Interviewer: What is the target, and where does the binder sit?

Designer: It is the lactose-specific EIIA component of a bacterial phosphotransferase system. The binder, a 117-residue nanobody, lies against a mostly helical surface dominated by the target's N-terminal helix. All structures and binding outcomes here are computed predictions rather than measurements.

Interviewer: The target sequence is: MESIEKAAFQIISSAGDALSMMFEALKLSRNGNFDDAEELIKKSDSLLLEAHKAQTTLIIEESQGNKSEYSILMVHAQDHIMNAMLAKPLISELINLYRMIYQK

The starting nanobody is: QLQLVESGGGLVQAGGSMRLSCAASGSISSRNMGWHRQAPGKQRELVAAIYEDLTLYDDSVKGRFTISRDNTKNTVYLQMNSLKVEDTAVYYCARLYAANVFEADYWGQGTQVTVSS

Here is the predicted structure of the unmutated complex.
Amino acid sequence: MESIEKAAFQIISSAGDALSMMFEALKLSRNGNFDDAEELIKKSDSLLLEAHKAQTTLIIEESQGNKSEYSILMVHAQDHIMNAMLAKPLISELINLYRMIYQK
Amino acid sequence: QLQLVESGGGLVQAGGSMRLSCAASGSISSRNMGWHRQAPGKQRELVAAIYEDLTLYDDSVKGRFTISRDNTKNTVYLQMNSLKVEDTAVYYCARLYAANVFEADYWGQGTQVTVSS
Repeated sequence: MESIEKAAFQIISSAGDALSMMFEALKLSRNGNFDDAEELIKKSDSLLLEAHKAQTTLIIEESQGNKSEYSILMVHAQDHIMNAMLAKPLISELINLYRMIYQK
Repeated sequence: QLQLVESGGGLVQAGGSMRLSCAASGSISSRNMGWHRQAPGKQRELVAAIYEDLTLYDDSVKGRFTISRDNTKNTVYLQMNSLKVEDTAVYYCARLYAANVFEADYWGQGTQVTVSS
């Protein structure tokens, strides 16, 4: 299960780092540093895309009859992607709120 | 900027044990941390990685090495057991790069581990 362990680790850590970058971007926006916040959001998007590509590859292999071992580890990886996907629009709206505050 | 300082290396007999420590200047919670090693004449390679409670090991050390961390001390550990001459290398603590978890964006200075037969 060497390859599925590596895939799960990469998915979990990439989605986790994307989420961490989103919260860091929110902190930057609170302090008025919107250009830096936008850069972090772009980086977080790239990380989340890489996590999703890794997951999609496994789904395609399974649908083609190439069974992979199911594990609690892969369920946990899915949870991290879901958390980051939920956080993205919420943090985006909060950043917009800070922009409105600084424009006044 | 994150600073990583390794300690605990030295000379050890084959079959012996050693624990490396990596002290970070800032919080390592929610960070991808790991150990790499570089043997003479070889490329630097990942030995072990940790994210939260999830760990990953190179096949050559699986079952012998254990990575762990103490978030209250901002410290990452590598417990090395059943050491082999082939484990001789400079060991580097690293923060893994976010775009590729097998690469690092911050490195420690390295600590020499020498395993004698």

Numbering runs sequentially along each chain, without an antibody scheme. What does the starting interface look like?

Designer: Binder Ala49, Tyr51, Leu54 and Leu56 in CDR2, with Val101 in CDR3, gather around target Phe9. Framework Lys62 forms a salt bridge with target Glu5. Each candidate is built on and compared with the incumbent, the best design so far.

Interviewer: What does A98I do in CDR3?

Designer: It is predicted to be harmful. Binder Ala98 rests against target Asp17, whereas the isoleucine candidate has no reliable placement. A bulky hydrocarbon may fit poorly beside that carboxylate.

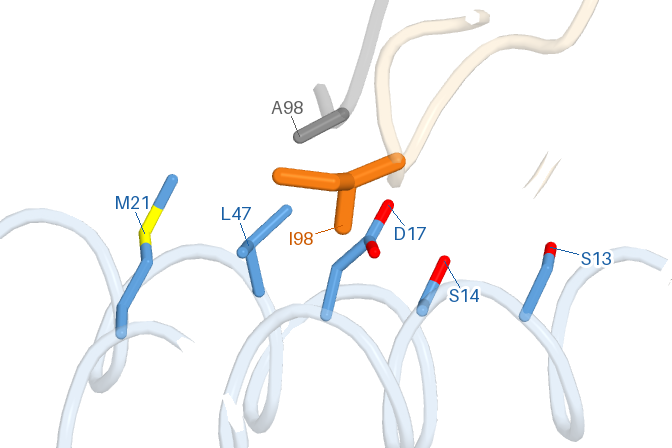
A98I near target Ser13, Ser14 and Asp17, with the old side chain gray, the new one orange and target residues blue. In every panel, a dashed line is a polar contact in that particular model; some don't hold up in repeat predictions, and the text doesn't count them.

Interviewer: How about Y51L and L54Q in CDR2, with F102L in CDR3?

Designer: The modelled interface deteriorates. Binder Tyr51 and Leu54 originally cover target Phe9 and Ile12, while binder Phe102 meets target Lys6. Poorer hydrophobic cover is plausible, but the new pose is uncertain and this candidate cannot separate the substitutions.

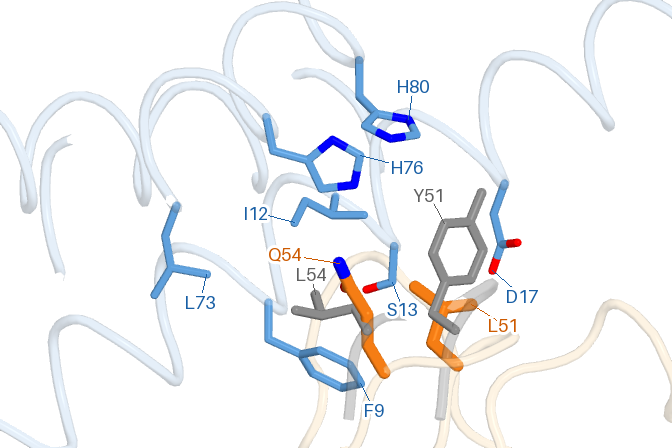
Y51L and L54Q beside target Phe9, Ile12 and Ser13.

Interviewer: And S30N in CDR1?

Designer: It is predicted to be harmless but no better, so the incumbent stays. Binder Ser30 has no consistent target contact to lose, though the asparagine version cannot be placed with confidence.

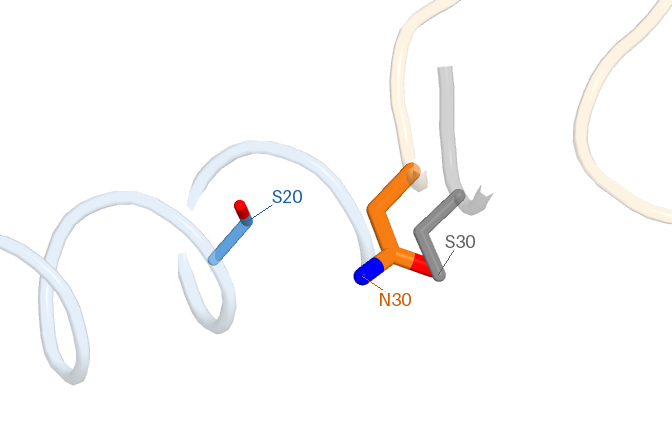
S30N near target Ser20.

Interviewer: What happens with E52F in CDR2?

Designer: The candidate is level by the score and is not kept. Binder Glu52 only grazes target His80, and phenylalanine finds no lasting partner. A hydrogen bond appears between the binder's Ala99 backbone and target Gln10, without overall gain.

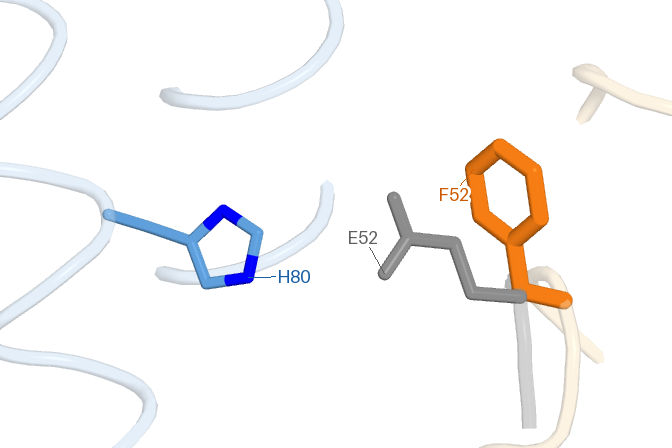
E52F near target His80.

Interviewer: Suppose R31V and N32D in CDR1 accompany A99W in CDR3?

Designer: That is computed to be unfavorable, with no dependable pose. Beforehand, binder Arg31 has no stable contact, Asn32 lies on target Ser13, and Ala99 brushes target Leu47. A new acid near target Asp17 or the tryptophan's bulk could be responsible.

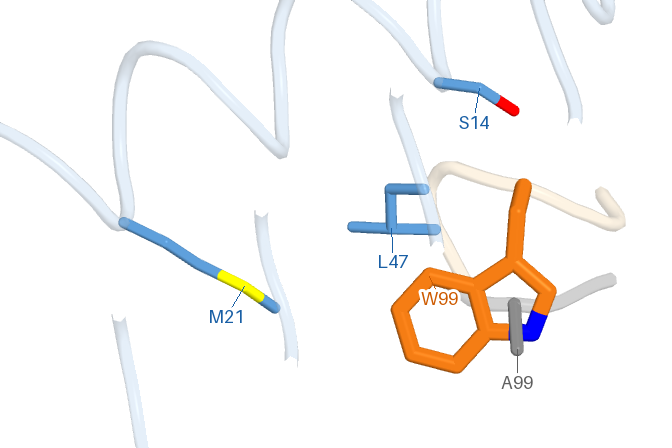
A99W laid onto the earlier design's pose, with target Ser14, Met21 and Leu47.

Interviewer: What does Y51L do alone?

Designer: It is inferior by the score. The binder's tyrosine spans target Phe9, Ile12 and Ser13, while leucine leaves the pose unresolved. The shorter side chain probably cannot cover that stretch of helix.

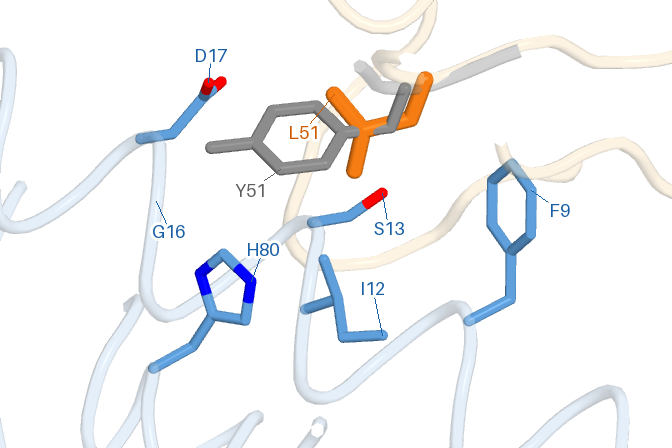
Y51L facing target Phe9, Ile12 and Ser13.

Interviewer: And N32V in CDR1?

Designer: The modelled interface improves greatly, and this becomes the incumbent. Where asparagine lies on target Ser13, valine joins the cluster around target Phe9. The backbones of binder Ala99 and Val101 also gain hydrogen bonds to target Gln10. A compact nonpolar side chain seems to suit the aromatic ring and may help CDR3 settle.

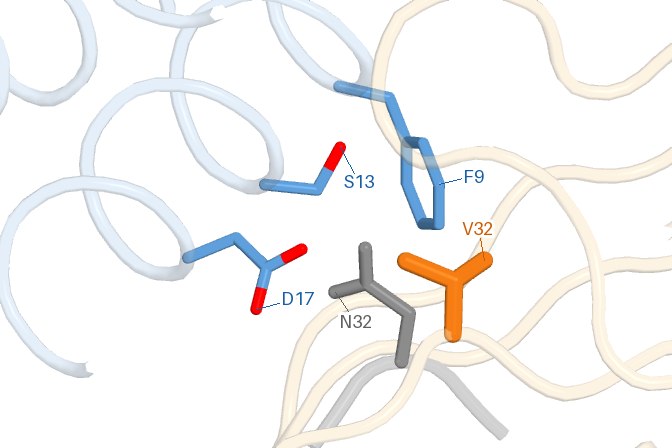
N32V with target Phe9, Ser13 and Asp17.

Interviewer: What about L54G in CDR2, plus N100S and F102D in CDR3?

Designer: Together they are predicted to be very harmful, and the binder's placement becomes uncertain. In the incumbent, Leu54 covers target Phe9 and Ile12, Asn100 skims target Gln10, and Phe102 leans on target Lys6. Glycine removes a hydrophobic side chain and adds flexibility, a plausible cause that is not isolated here.

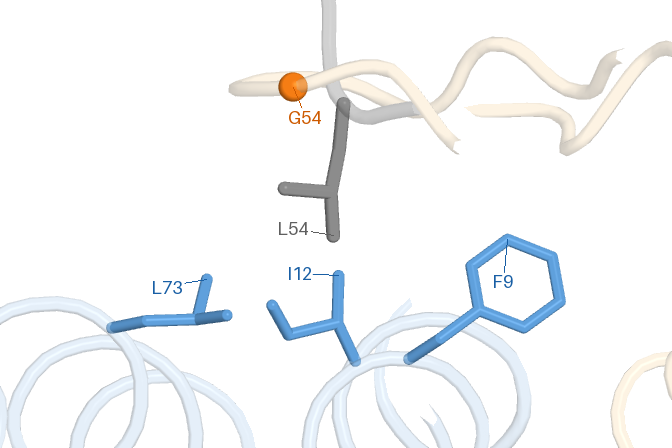
L54G beside target Phe9, Ile12 and Leu73.

Interviewer: How does L56W fare in CDR2?

Designer: It is far inferior by the score. Binder Leu56 nestles among target Glu5, Lys6 and Phe9, and tryptophan yields no trustworthy pose. Its rigid double ring is probably too large for that space.

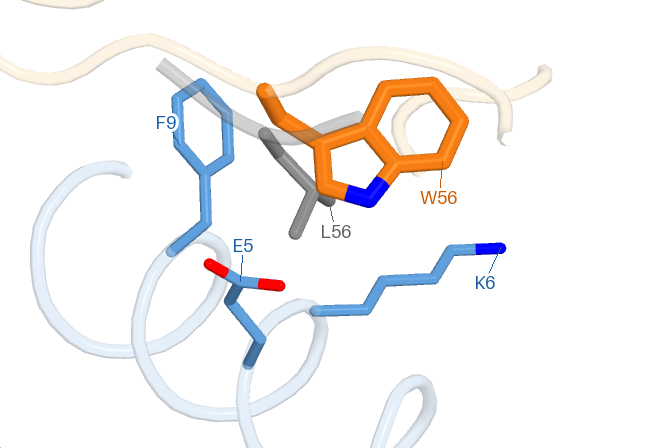
L56W against target Glu5, Lys6 and Phe9.

Interviewer: Take S30K in CDR1 with Y51R and L54I in CDR2.

Designer: The set is computed to be neutral, so the incumbent stands. Binder Ile54 preserves the packing against target Phe9 and Ile12, and binder Lys30 makes only glancing contact. Arg51 gives up tyrosine's contacts with those hydrophobic residues, but lies along target Ser13 and Gly16 and pairs with target Asp17. Meanwhile, binder Arg31 loses its salt bridge to that aspartate, and the Ala98 backbone loses its hydrogen bond to target Ser13. Gains and losses may cancel.

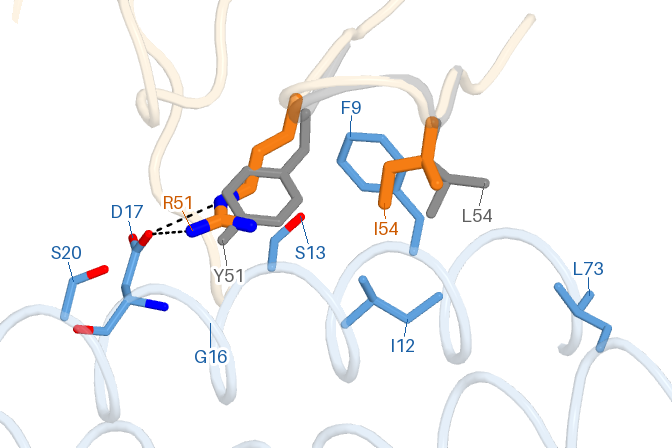
Y51R and L54I with target Phe9, Ile12, Ser13, Gly16 and Asp17.

Interviewer: What comes of V101I in CDR3?

Designer: The modelled interface holds steady, and valine stays. Isoleucine retains the contact with target Phe9 and the backbone hydrogen bond to target Gln10, but no longer packs against that glutamine. Binder Arg31 also loses its bridge to target Asp17. The extra carbon apparently offers nothing.

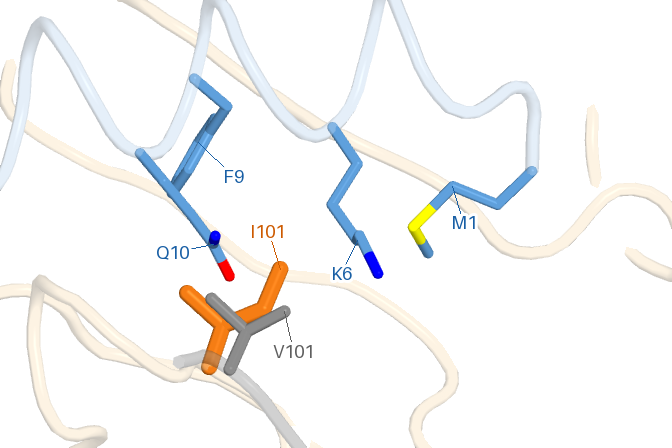
V101I near target Lys6, Phe9 and Gln10.

Interviewer: And F102D by itself?

Designer: It is predicted to be helpful and is carried forward. Aromatic packing against target Lys6 gives way to a salt bridge, although binder Ala99 loses its backbone hydrogen bond to target Gln10. An opposite charge seems the better partner for this lysine. That points toward L54G or N100S in the earlier triple substitution.

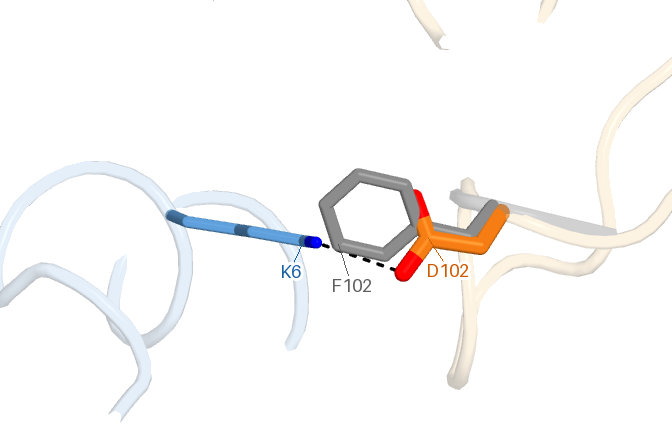
F102D beside target Lys6.

Interviewer: What about R31N in CDR1 with Y97R and A98S in CDR3?

Designer: This candidate is superior by the score and becomes the incumbent. Binder Arg97 forms a salt bridge with target Glu50, where tyrosine has no regular partner. Ser98 keeps alanine's backbone hydrogen bond to target Ser13 and adds a hydrogen bond to target Asp17, a natural match for a hydroxyl. Binder position 31 loses its faint contact with that aspartate, and backbone bonds to target Ser14 disappear. No single substitution can take the credit.

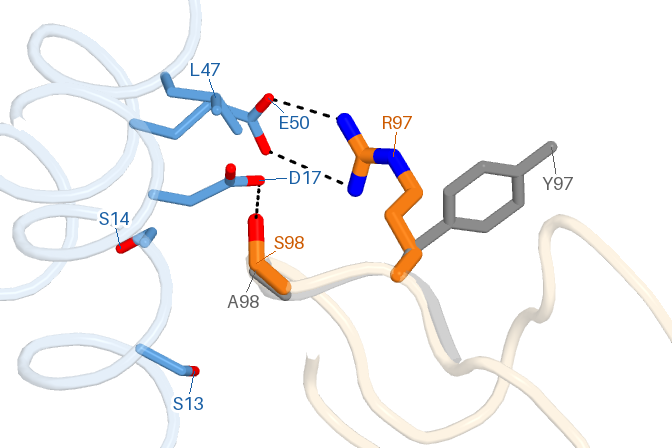
A98S and Y97R with target Ser13, Asp17 and Glu50.

Interviewer: How do S98I, V101L and D102L behave together in CDR3?

Designer: The modelled interface deteriorates sharply. Binder Ile98 touches target Ser13, Ser14 and Asp17 without serine's hydrogen bonds. Leu101 retains only target Phe9, and Leu102 cannot replace the salt bridge to target Lys6. Binder Arg97 also parts from target Glu50. This polar side of the site appears poorly served by hydrocarbon alone.

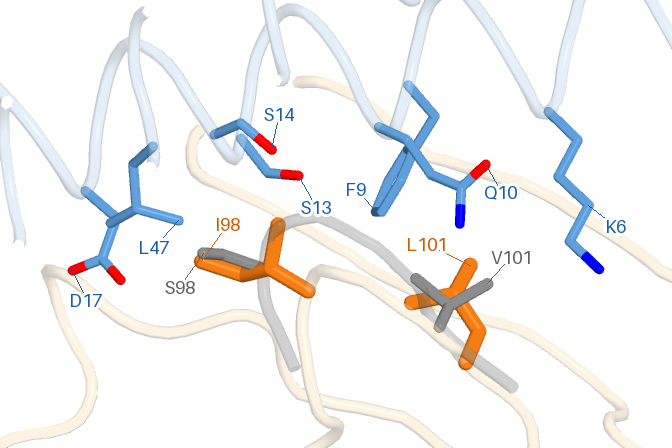
S98I and V101L with target Phe9, Gln10, Ser13 and Asp17.

Interviewer: Consider T55V in CDR2 with R97K and S98N in CDR3.

Designer: The combination is computed to be unfavorable. Binder position 55 only brushes target Phe9 either way. Lys97 lacks arginine's bridge to target Glu50, while Asn98 hydrogen bonds to target Ser13 but lacks serine's bond to target Asp17. Either loss might contribute.

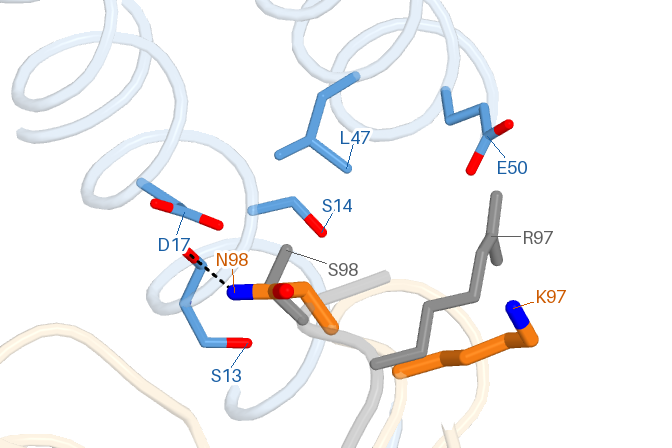
S98N and R97K near target Ser13, Asp17 and Glu50.

Interviewer: What is the effect of L96F in CDR3?

Designer: It is predicted to be harmful. Neither side chain consistently touches the target, so the contacts do not explain the result.

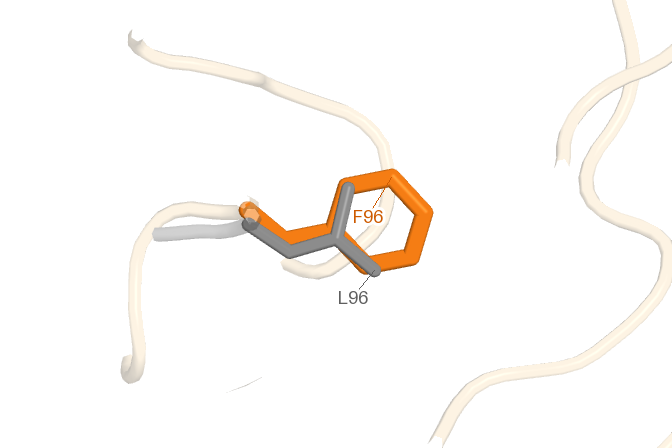
L96F, with no target residue close enough to be drawn.

Interviewer: And R97S next door?

Designer: That substitution is predicted to be harmless, though the incumbent keeps arginine. The salt bridge to target Glu50 goes, as does binder Ala99's packing against that glutamate. The bridge therefore looks dispensable, and its loss alone is unlikely to explain the candidate containing R97K.

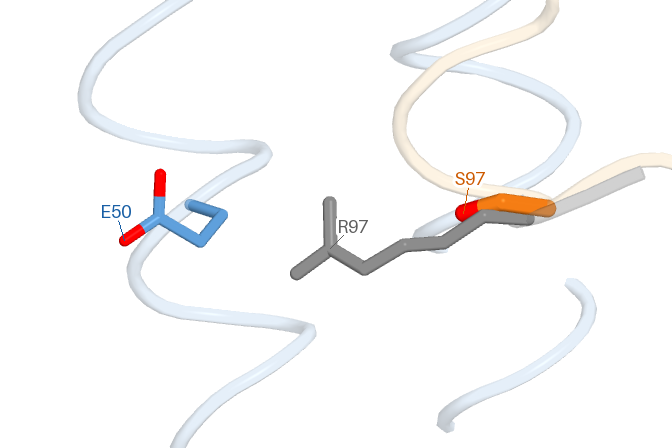
R97S near target Glu50.

Interviewer: Back in CDR1, what does V32L do?

Designer: It is inferior by the score. Leucine still meets target Phe9, but neighboring contacts shift. Binder Tyr51 gains hydrogen bonds to target Asp17, Ser98 trades packing on target Ser13 for target Leu47, and Arg97 loses target Glu50. The longer side chain may nudge the loops out of their better fit.

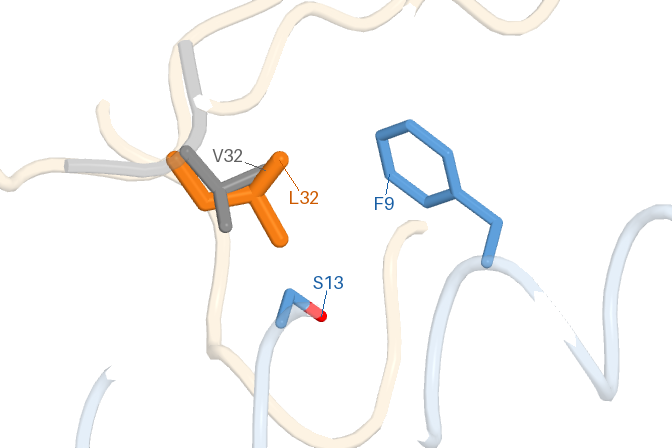
V32L beside target Phe9 and Ser13.

Interviewer: And V32N, restoring the starting residue?

Designer: The reversal is computed to be unfavorable. Asparagine keeps contact with target Phe9 and hydrogen bonds to target Ser13, while binder Ser98 and Ala99 gain backbone bonds to target Ser14. Those additions may not repay the cost of stripping water from an amide beside an aromatic ring.

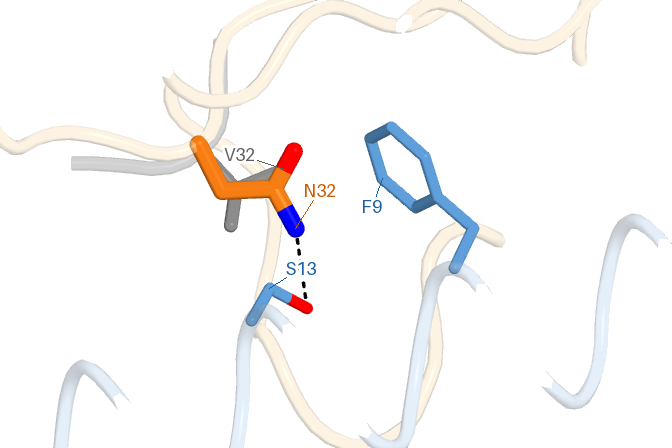
V32N beside target Phe9 and Ser13.

Interviewer: Which design ranks best overall?

Designer: The one carrying R31N, N32V, Y97R, A98S and F102D. It is far superior to the start by the score, with moderate confidence in its predicted interface.

Its sequence is: QLQLVESGGGLVQAGGSMRLSCAASGSISSNVMGWHRQAPGKQRELVAAIYEDLTLYDDSVKGRFTISRDNTKNTVYLQMNSLKVEDTAVYYCARLRSANVDEADYWGQGTQVTVSS

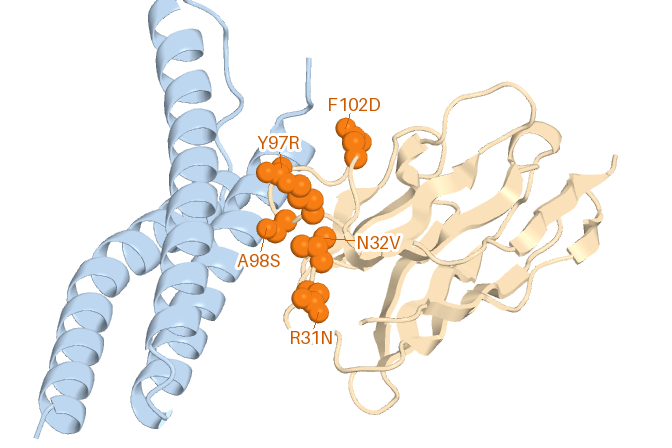
The whole final complex, with the target pale blue, the binder pale orange and side chains that differ from the start as orange spheres.

Interviewer: So what does this target want from a binder?

Designer: The predictions favor closely fitted hydrophobic cover around target Phe9 and Ile12, supplied by binder Val32, Ala49, Tyr51, Leu54, Leu56 and Val101. Valine is preferred at 32 over both leucine and asparagine. Isoleucine is tolerated at 101, as are Arg51 and Ile54 within one combination.

Around that core, they favor polar partners: binder Asp102 for target Lys6, despite the like charge of target Glu2 nearby, and CDR3 backbone hydrogen bonds to target Gln10 and Ser13. A small residue suits binder position 98, with serine reaching target Asp17, though its own benefit is not isolated. Binder Lys62 pairs with target Glu5 but is never varied, and the bridge to target Glu50 appears optional.

They argue against leucine at binder position 51, tryptophan at 56, phenylalanine at 96 and isoleucine at 98, and against exchanging CDR3's polar contacts wholesale for hydrophobic ones.